Scientist: The target is a LysR family transcriptional regulator from Vibrio: MERHSLDDLLLFVSVARYQSLTQASERLNVPLATLSRKLKRLETNLNCRLFNRSAHHFALTNDGEKYYQLCEPLLLSLNNVTSRIATERQSLSGTSKYQRQLT

The starting binder is a nanobody: DVQLVESGGGLVQAGGSLGLSCAASGTTYKYNTMGWYRQAPGKQREMVATSLSTGRTNYADSAKGRFTISRDNAKNTVYLQMNSLKPEDTAVYYCNYIINGWDSPDEDYWGQGTQVTVSS

In silico complex, binder last:
């Protein structure tokens, strides 16, 4: 069974939350081609399509909806924990990568 | 095409509250962004709050802590609860509806606006 990157799942959740590859690319500061490639890699590793690319407008597949609903609350909970940790350290340093992706 | 009907505007005293609603009809789409923008006389239209059908919300700094956007996806309706209103919030409030493109441009629709007047 193939394993998938947590970073790629975070990128997927972010794209779904923005409902836009372009907006997610800009907000995450990830080049659009890189974002697209990582999302295709995630679909390959999960052996399912997450985006309905035949639609003219943004659309998730049924599997995409399922993964989004399952993953989003878990990643938001993780971001809340890392945000609390980052806030405690922020008198000294900056915000974590994952917190930035989910805000 | 999508048609937007705003309601709930009016005159309110400073410190008061007002609720706006906007219902979308016509050729709506599951994955959309609805929001509220406002335009005071002589100023550019500015974002107040947006709500994506996938759950994300955004607020302008001037609205944070005072305004709450919410939506009912089944009714294609977005709401803006405005509390602690200030004379500076006086503007025409416009409902906005966006369908994001995948291989095409975004589609962007606007209501006709509802006047909110906050008296001191």
């Amino acid at each position: 069974m193939e394993r998938h990157s947590l970073d790629d799942l975070l990128l997927f959740v972010s794209v779904a939350r923005y409902q836009s590859l372009t907006q997610a690319s800009e907000r995450l500061n990830v080049p659009l081609a890189t974002l697209s490639r990582k999302l295709k890699r995630l679909e390959t590793n999960l052996n399912c399509r997450l985006f309905n690319r035949s639609a003219h407008h943004f659309a998730l597949t049924n599997d995409g909806e399922k993964y989004y609903q399952l993953c989003e609350p878990l990643l938001l909970s993780l971001n809340n924990v890392t945000s609390r940790i980052a806030t405690e350290r922020q008198s000294l340093s900056g915000t974590s990568k994952y917190q930035r992706q989910l805000t | 095409d999508v048609q937007l009907v705003e309601s709930g505007g009016g005159l309110v005293q400073a410190g008061g509250s007002l609720g706006l609603s906007c219902a979308a009809s016509g050729t709506t789409y599951k994955y959309n962004t609805m929001g509220w923008y406002r335009q005071a006389p002589g100023k550019q239209r500015e974002m107040v709050a947006t709500s994506l059908s996938t759950g994300r919300t955004n607020y302008a700094d001037s609205a944070k802590g005072r305004f709450t956007i919410s939506r009912d996806n089944a009714k294609n309706t977005v709401y803006l609860q405005m509390n602690s209103l200030k004379p500076e919030d006086t503007a025409v409030y416009y409902c906005n509806y966006i369908i994001n493109g995948w291989d095409s441009p975004d589609e962007d629709y606007w209501g006709q606006g509802t006047q909110v007047t906050v008296s001191s």

Numbering each chain sequentially, rather than by an antibody scheme, how does the binder sit?

Colleague: All structures and outcomes here come from computational prediction, not measurement. In the binder's CDR1 loop, Tyr31 lies against target Phe58, Ala59, Leu60 and Glu65. CDR2 gathers around target Gln19. In CDR3, Trp102 nestles among target Leu21, Phe51, Arg53, His57 and Phe58.

Scientist: With alanine in place of the binder's Leu52, is predicted binding tightened or loosened?

Colleague: Tightened, by the look of it, so this becomes the current lead. The CDR2 leucine rests against target Tyr18 and Gln19, while alanine only grazes Arg17 and Gln19. Binder Thr33 and Arg56 gain hydrogen bonds to target Gln19 and Tyr18, respectively, perhaps because less bulk lets them approach.

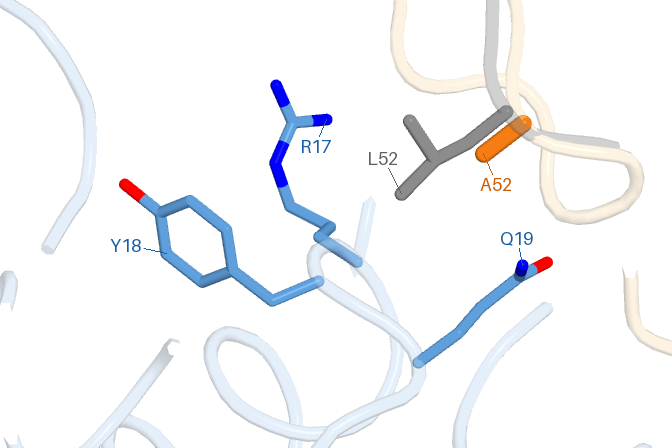
Alanine (orange) in place of Leu52 (gray), with target Arg17, Tyr18 and Gln19 (blue). Throughout, dashed lines are the polar contacts of just the one model drawn; the text follows the consensus of the predictions, so the two can differ.

Scientist: Would isoleucine in place of Tyr31, with phenylalanine in place of Ser53, be expected to raise or lower binding?

Colleague: Lower it sharply, most likely. In the current lead, these residues hydrogen-bond to target Glu65 and Gln19, respectively. Neither new side chain can do that, but with no reliable pose, the cause is uncertain.

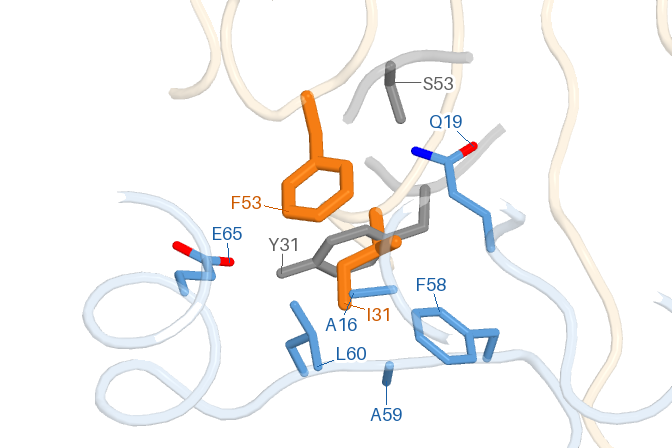
Isoleucine and phenylalanine in place of Tyr31 and Ser53, with target Gln19, Phe58 and Glu65.

Scientist: Is a candidate with aspartate in place of Asn58, glycine in place of Asn100 and arginine in place of Gly101 going to bind worse?

Colleague: No, it is predicted to bind better, and all three changes carry forward. In CDR3, Gly100 sheds packing against target Gln19 and Ser20 but keeps the backbone hydrogen bond to Phe58. Arg101 leans on target His57, and binder Asp106 gains hydrogen bonds to target Ser20 and Gln23. Asp58 makes no lasting contact. No single change can take the credit.

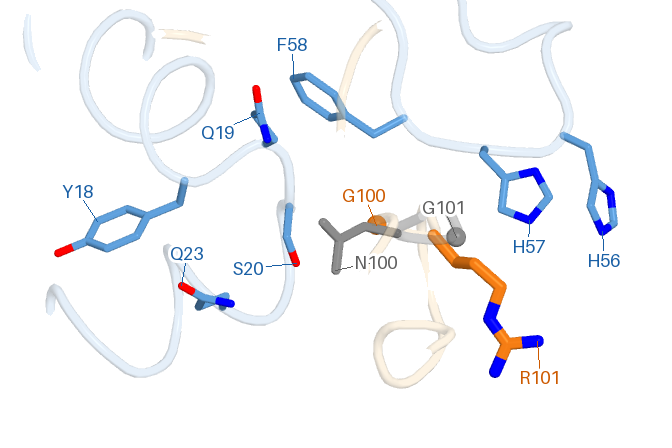
Glycine and arginine in place of Asn100 and Gly101, with target Ser20, His57 and Phe58.

Scientist: Is arginine in place of Gly100 likely to gain or lose affinity?

Colleague: Likely to lose a great deal. No dependable pose emerges. Glycine's backbone bonds to target Phe58, and there may be little room for a long side chain.

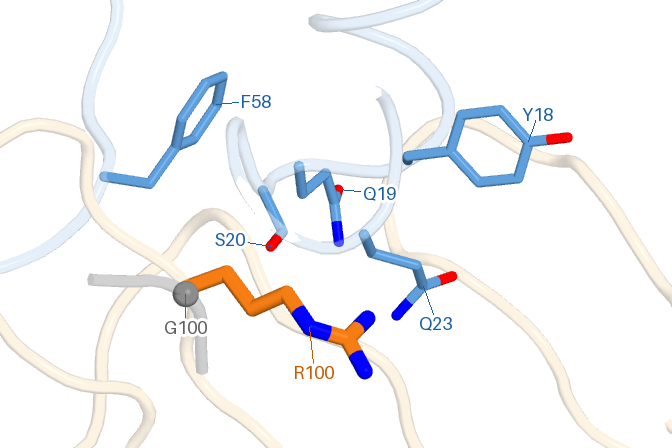
Arginine in place of Gly100, overlaid on the earlier pose, with target Gln19, Ser20 and Phe58.

Scientist: Do tryptophan in place of Tyr31 and tyrosine in place of Asn32 tighten or loosen binding?

Colleague: They loosen it, the prediction suggests. Tryptophan covers much the same patch but loses tyrosine's hydrogen bond to target Glu65 and its packing against Gln19. Tyr32 keeps the backbone bond to target Gln19, while binder Thr54 loses one to target Tyr68. Tyr31's hydroxyl may matter, though this pair cannot establish that.

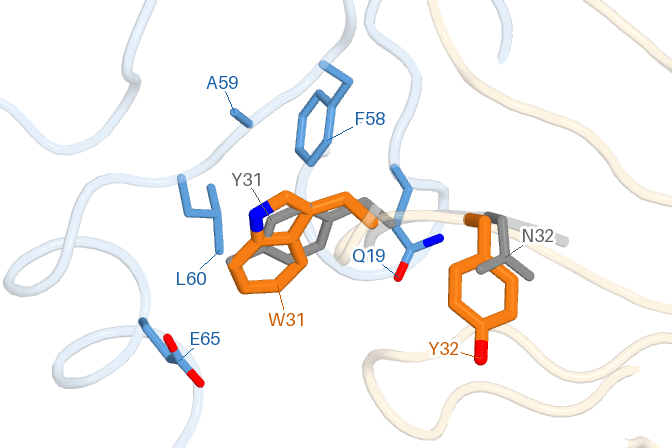
Tryptophan and tyrosine in place of Tyr31 and Asn32, with target Gln19, Phe58 and Glu65.

Scientist: Relative to the current lead, would lysine in place of Arg56 raise or lower expected binding?

Colleague: Lower it, most likely. Both residues lie against target Arg17 and Tyr18, and lysine avoids the like charge of target Arg27. However, its CDR2 neighbors Ser53 and Thr54 lose backbone hydrogen bonds to target Gln19 and Tyr68, which may outweigh that relief.

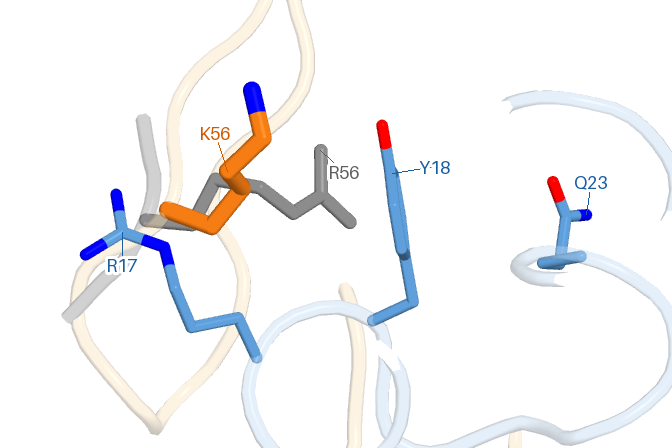
Lysine in place of Arg56, with target Arg17 and Tyr18.

Scientist: With asparagine in place of Thr54 and arginine in place of Ile98, will the candidate bind worse?

Colleague: No, better by prediction, making it the current lead. Asn54 hydrogen-bonds to the target backbone at Ala16 as well as Arg17, a job that suits an amide. Arg98 just brushes target Gln23. Binder Thr33 and Ser53 each lose a bond to target Gln19, but Arg56 no longer sits near target Arg27. Either change could be responsible.

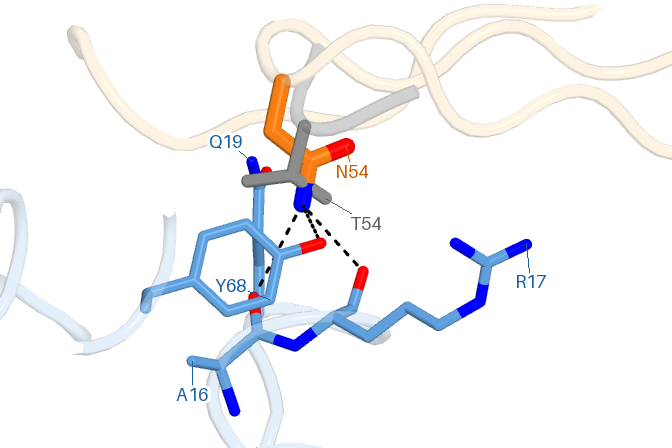
Asparagine in place of Thr54, with target Ala16, Arg17, Gln19 and Tyr68.

Scientist: Assess isoleucine in place of Thr28, lysine in place of Arg56, asparagine in place of Thr57 and glycine in place of Ser104, together.

Colleague: Likely to gain affinity, and all four carry forward. Lys56 forms a salt bridge with target Glu72, and binder Asp58 forms one with target Arg17, previously close to Arg56's like charge. The other three changed residues make little or no contact. Better charge pairing may offset lost hydrogen bonds to target Tyr68 and Gln23. Since lysine alone fares worse in an earlier lead, context seems to matter.

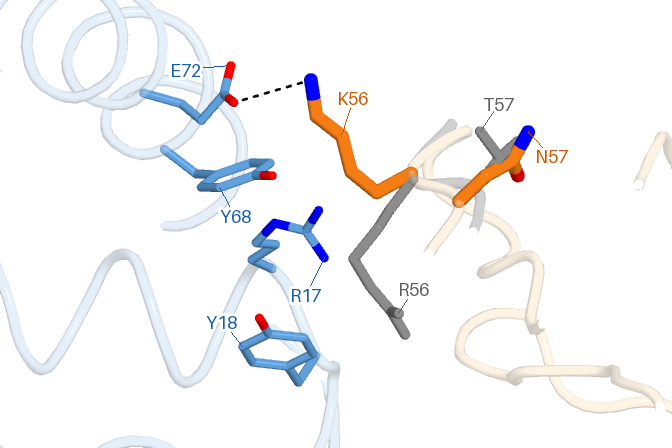
Lysine and asparagine in place of Arg56 and Thr57, with target Arg17 and Glu72.

Scientist: With aspartate in place of Arg101 and serine in place of Asp106, is modelled binding tightened or loosened?

Colleague: Greatly loosened, it appears. Arg101's contacts with target His56 give way to a backbone bond with Gln19, and Ser106 loses aspartate's bond to target Ser20. Both CDR2 salt bridges also disappear, suggesting the disturbance spreads beyond CDR3.

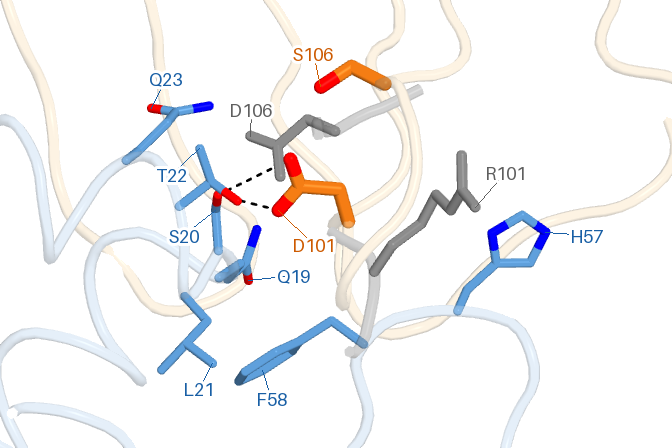
Aspartate and serine in place of Arg101 and Asp106, with target Gln19, Ser20 and His57.

Scientist: Would valine in place of Tyr31, serine in place of Asn54 and arginine in place of Gly100 raise or lower binding?

Colleague: The expectation is much lower binding. There is no trustworthy pose to interpret. The shorter side chains may miss target Glu65 and the Ala16–Arg17 backbone, and Arg100 is already costly alone.

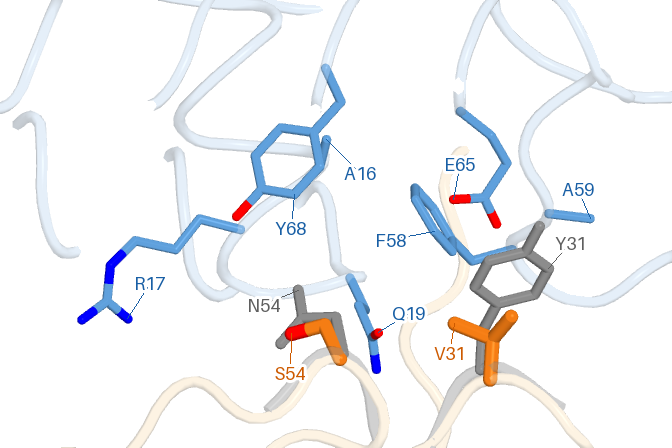
Valine and serine in place of Tyr31 and Asn54, overlaid on the earlier pose, with target Arg17, Gln19 and Glu65.

Scientist: Is binding going to be worse with arginine in place of Asn32 and glutamine in place of Asn54?

Colleague: Yes, far worse, as predicted. Arg32 reaches target Gln19 and Phe58, but binder Tyr31 comes away from target Phe58, Ala59 and Leu60. Gln54 rests on target Tyr68 without asparagine's hydrogen bonds, perhaps because its amide extends one carbon too far.

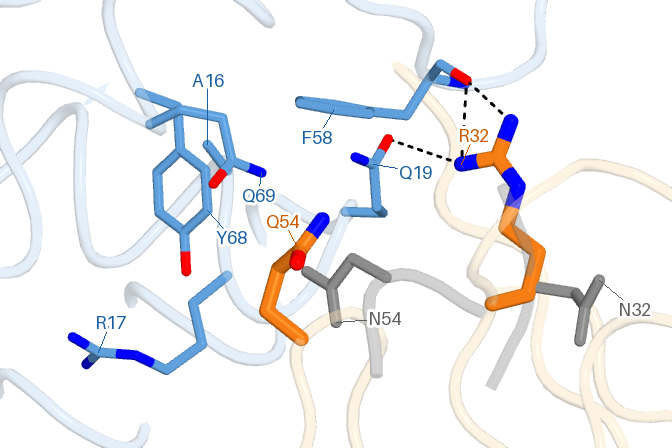
Arginine and glutamine in place of Asn32 and Asn54, with target Gln19, Phe58 and Tyr68.

Scientist: Take lysine in place of Tyr29, and leucine in place of both Lys56 and Arg101. Is affinity likely gained or lost?

Colleague: A heavy loss is predicted. The binder adopts a different pose, trading these positions' contacts with target His57, Glu72 and His56 for others. Lys29 bonds to the backbone of target Tyr18, and both leucines meet target Leu76. That hydrophobic contact seems a poor substitute.

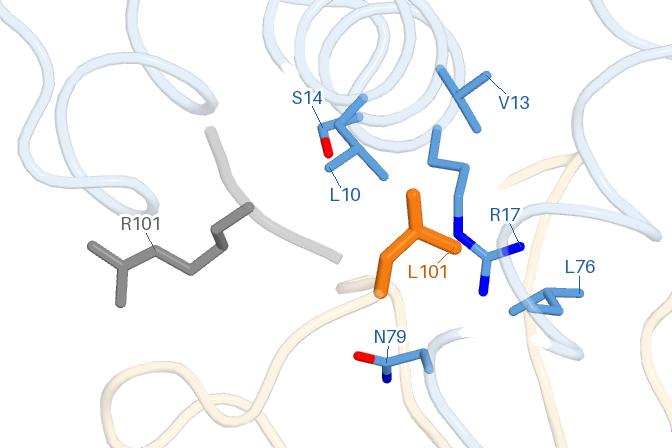
Leucine in place of Arg101, with the old binder overlaid on the new pose, near target Val13, Arg17 and Leu76.

Scientist: With glutamine in place of Tyr29, threonine in place of Asn54 and methionine in place of Trp102, does computed binding tighten or loosen?

Colleague: It looks much looser. Tryptophan's broad ring contacts target Leu21 and much of the Phe51–Ala59 loop, whereas methionine's packing shrinks to Phe51 and Phe58. Gln29 still meets target His57, but Thr54 lacks the bonds to target Ala16 and Arg17, so methionine may be only part of the cause.

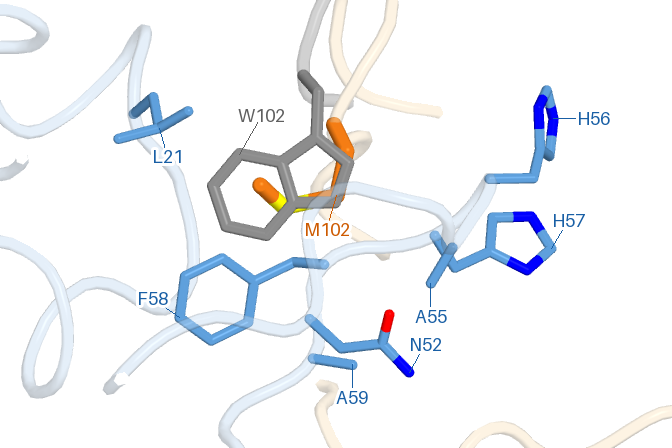
Methionine in place of Trp102, with target Leu21, His56, His57 and Phe58.

Scientist: Would glycine in place of Asp106 and leucine in place of Glu107 be expected to raise or lower binding?

Colleague: Lower it steeply, most likely. These CDR3 carboxylates hydrogen-bond to target Ser20 and His57, respectively, and neither replacement has a polar side chain. That is a plausible cause, though the candidate cannot be placed with confidence.

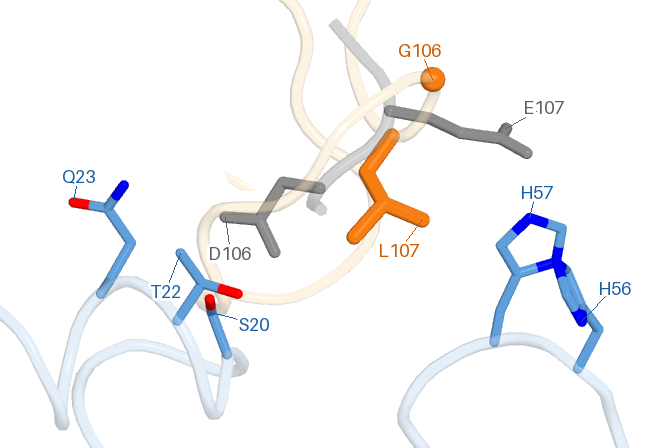
Glycine and leucine in place of Asp106 and Glu107, overlaid on the earlier pose, with target Ser20 and His57.

Scientist: Will histidine in place of Tyr29 make binding worse?

Colleague: No, predicted binding is about equal, and the current lead stays. Either ring lies against target His57, suggesting this CDR1 contact does not need tyrosine's hydroxyl.

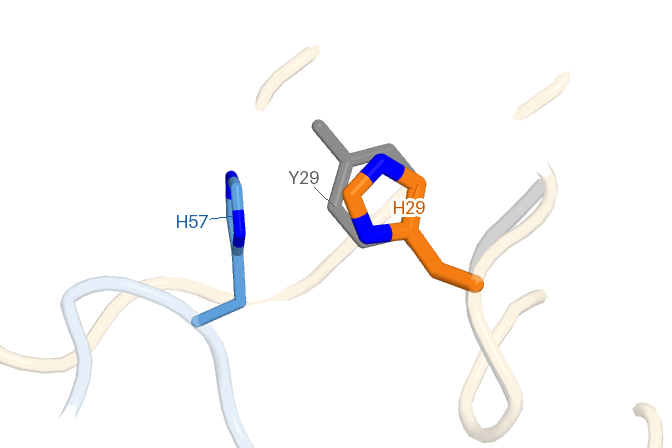
Histidine in place of Tyr29, with target His57.

Scientist: Assess whether asparagine in place of Gly100 is likely to gain or lose affinity.

Colleague: Likely to lose a lot. Restoring the starting residue keeps the backbone bond to target Phe58 and adds contact with Ser20. Yet both CDR2 salt bridges vanish, along with Arg98's packing against target Gln23. A side chain here may nudge the whole binder out of position.

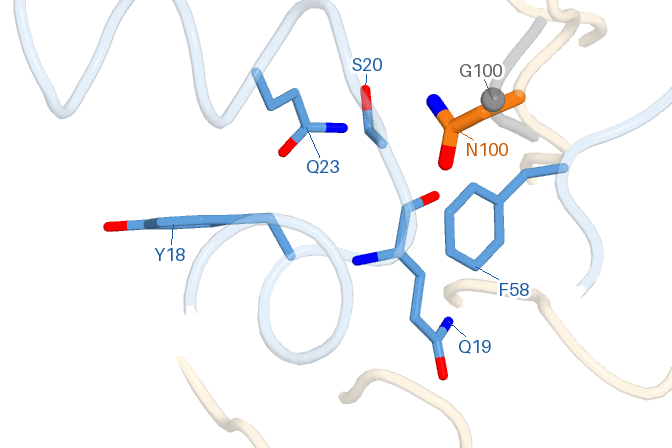
Asparagine in place of Gly100, with target Ser20, Gln23 and Phe58.

Scientist: With only leucine in place of Arg101, is binding tightened or loosened?

Colleague: Greatly loosened, in the prediction. Arginine hydrogen-bonds to target His56, while leucine sits in a different pose among target Leu10, Val13, Arg17, Leu75 and Leu76. A nonpolar residue here may favor that largely hydrophobic patch at the original interface's expense.

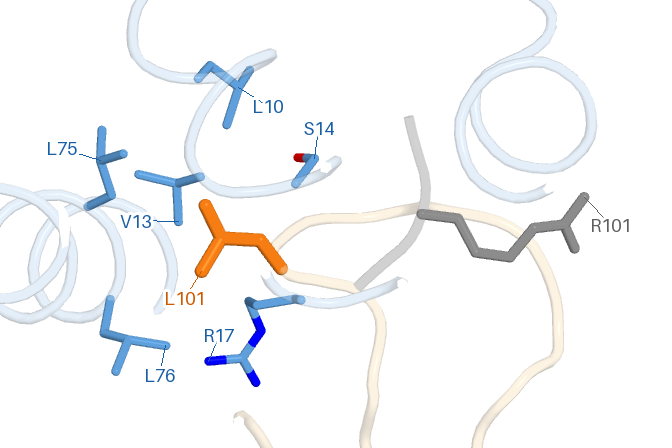
Leucine in place of Arg101, with the old binder overlaid on the new pose, near target Leu10, Val13 and Leu76.

Scientist: Would tyrosine in place of Lys56 raise or lower expected binding?

Colleague: Neither; it likely stays about level, so lysine remains. Tyrosine gives up the bridge to target Glu72 but adds packing against Tyr18, while binder Asp58 switches its bridge from target Arg17 to Arg27. These exchanges may roughly cancel.

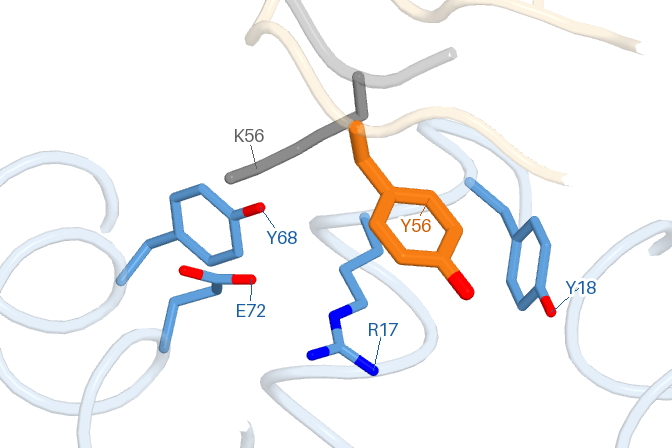
Tyrosine in place of Lys56, with target Arg17, Tyr18 and Glu72.

Scientist: Which design comes out best overall?

Colleague: The eighth candidate, predicted to bind far better than the start. Its accumulated changes are Ile28, Ala52, Asn54, Lys56, Asn57, Asp58, Arg98, Gly100, Arg101 and Gly104.

Its sequence is: DVQLVESGGGLVQAGGSLGLSCAASGTIYKYNTMGWYRQAPGKQREMVATSASNGKNDYADSAKGRFTISRDNAKNTVYLQMNSLKPEDTAVYYCNYRIGRWDGPDEDYWGQGTQVTVSS

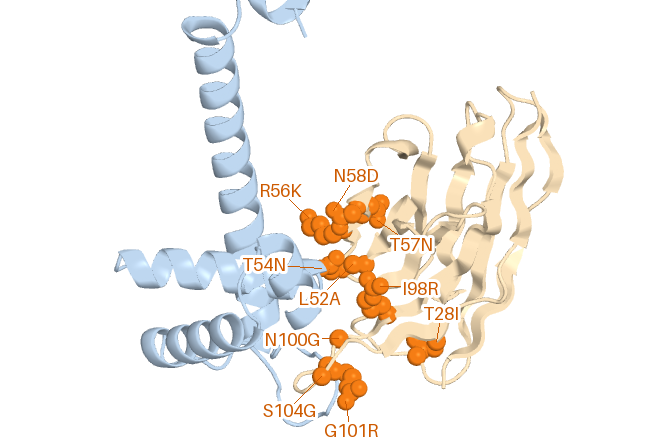
The final complex, with the target pale blue, the binder pale orange and changed side chains as orange spheres.

Scientist: What does this target want from a binder?

Colleague: The predictions favor two aromatic anchors on the target loop around Phe58: Trp102 for broad packing, and Tyr31, which also bonds to target Glu65. In CDR3, they favor glycine at 100, arginine at 101 against target His56, and carboxylates at 106 and 107 for target Ser20 and His57. In CDR2, they favor a small residue at 52 and short polar ones at 53 and 54 around target Gln19. Lys56 and Asp58 pair with target Glu72 and Arg17, although position 56 also accepts tyrosine, just as 29 accepts histidine.

The clearest things to avoid are arginine or asparagine at 100 and leucine at 101. With less certainty, because those changes come in groups, the predictions also disfavor replacing either aromatic anchor, lengthening Asn54 or removing the carboxylates at 106 and 107.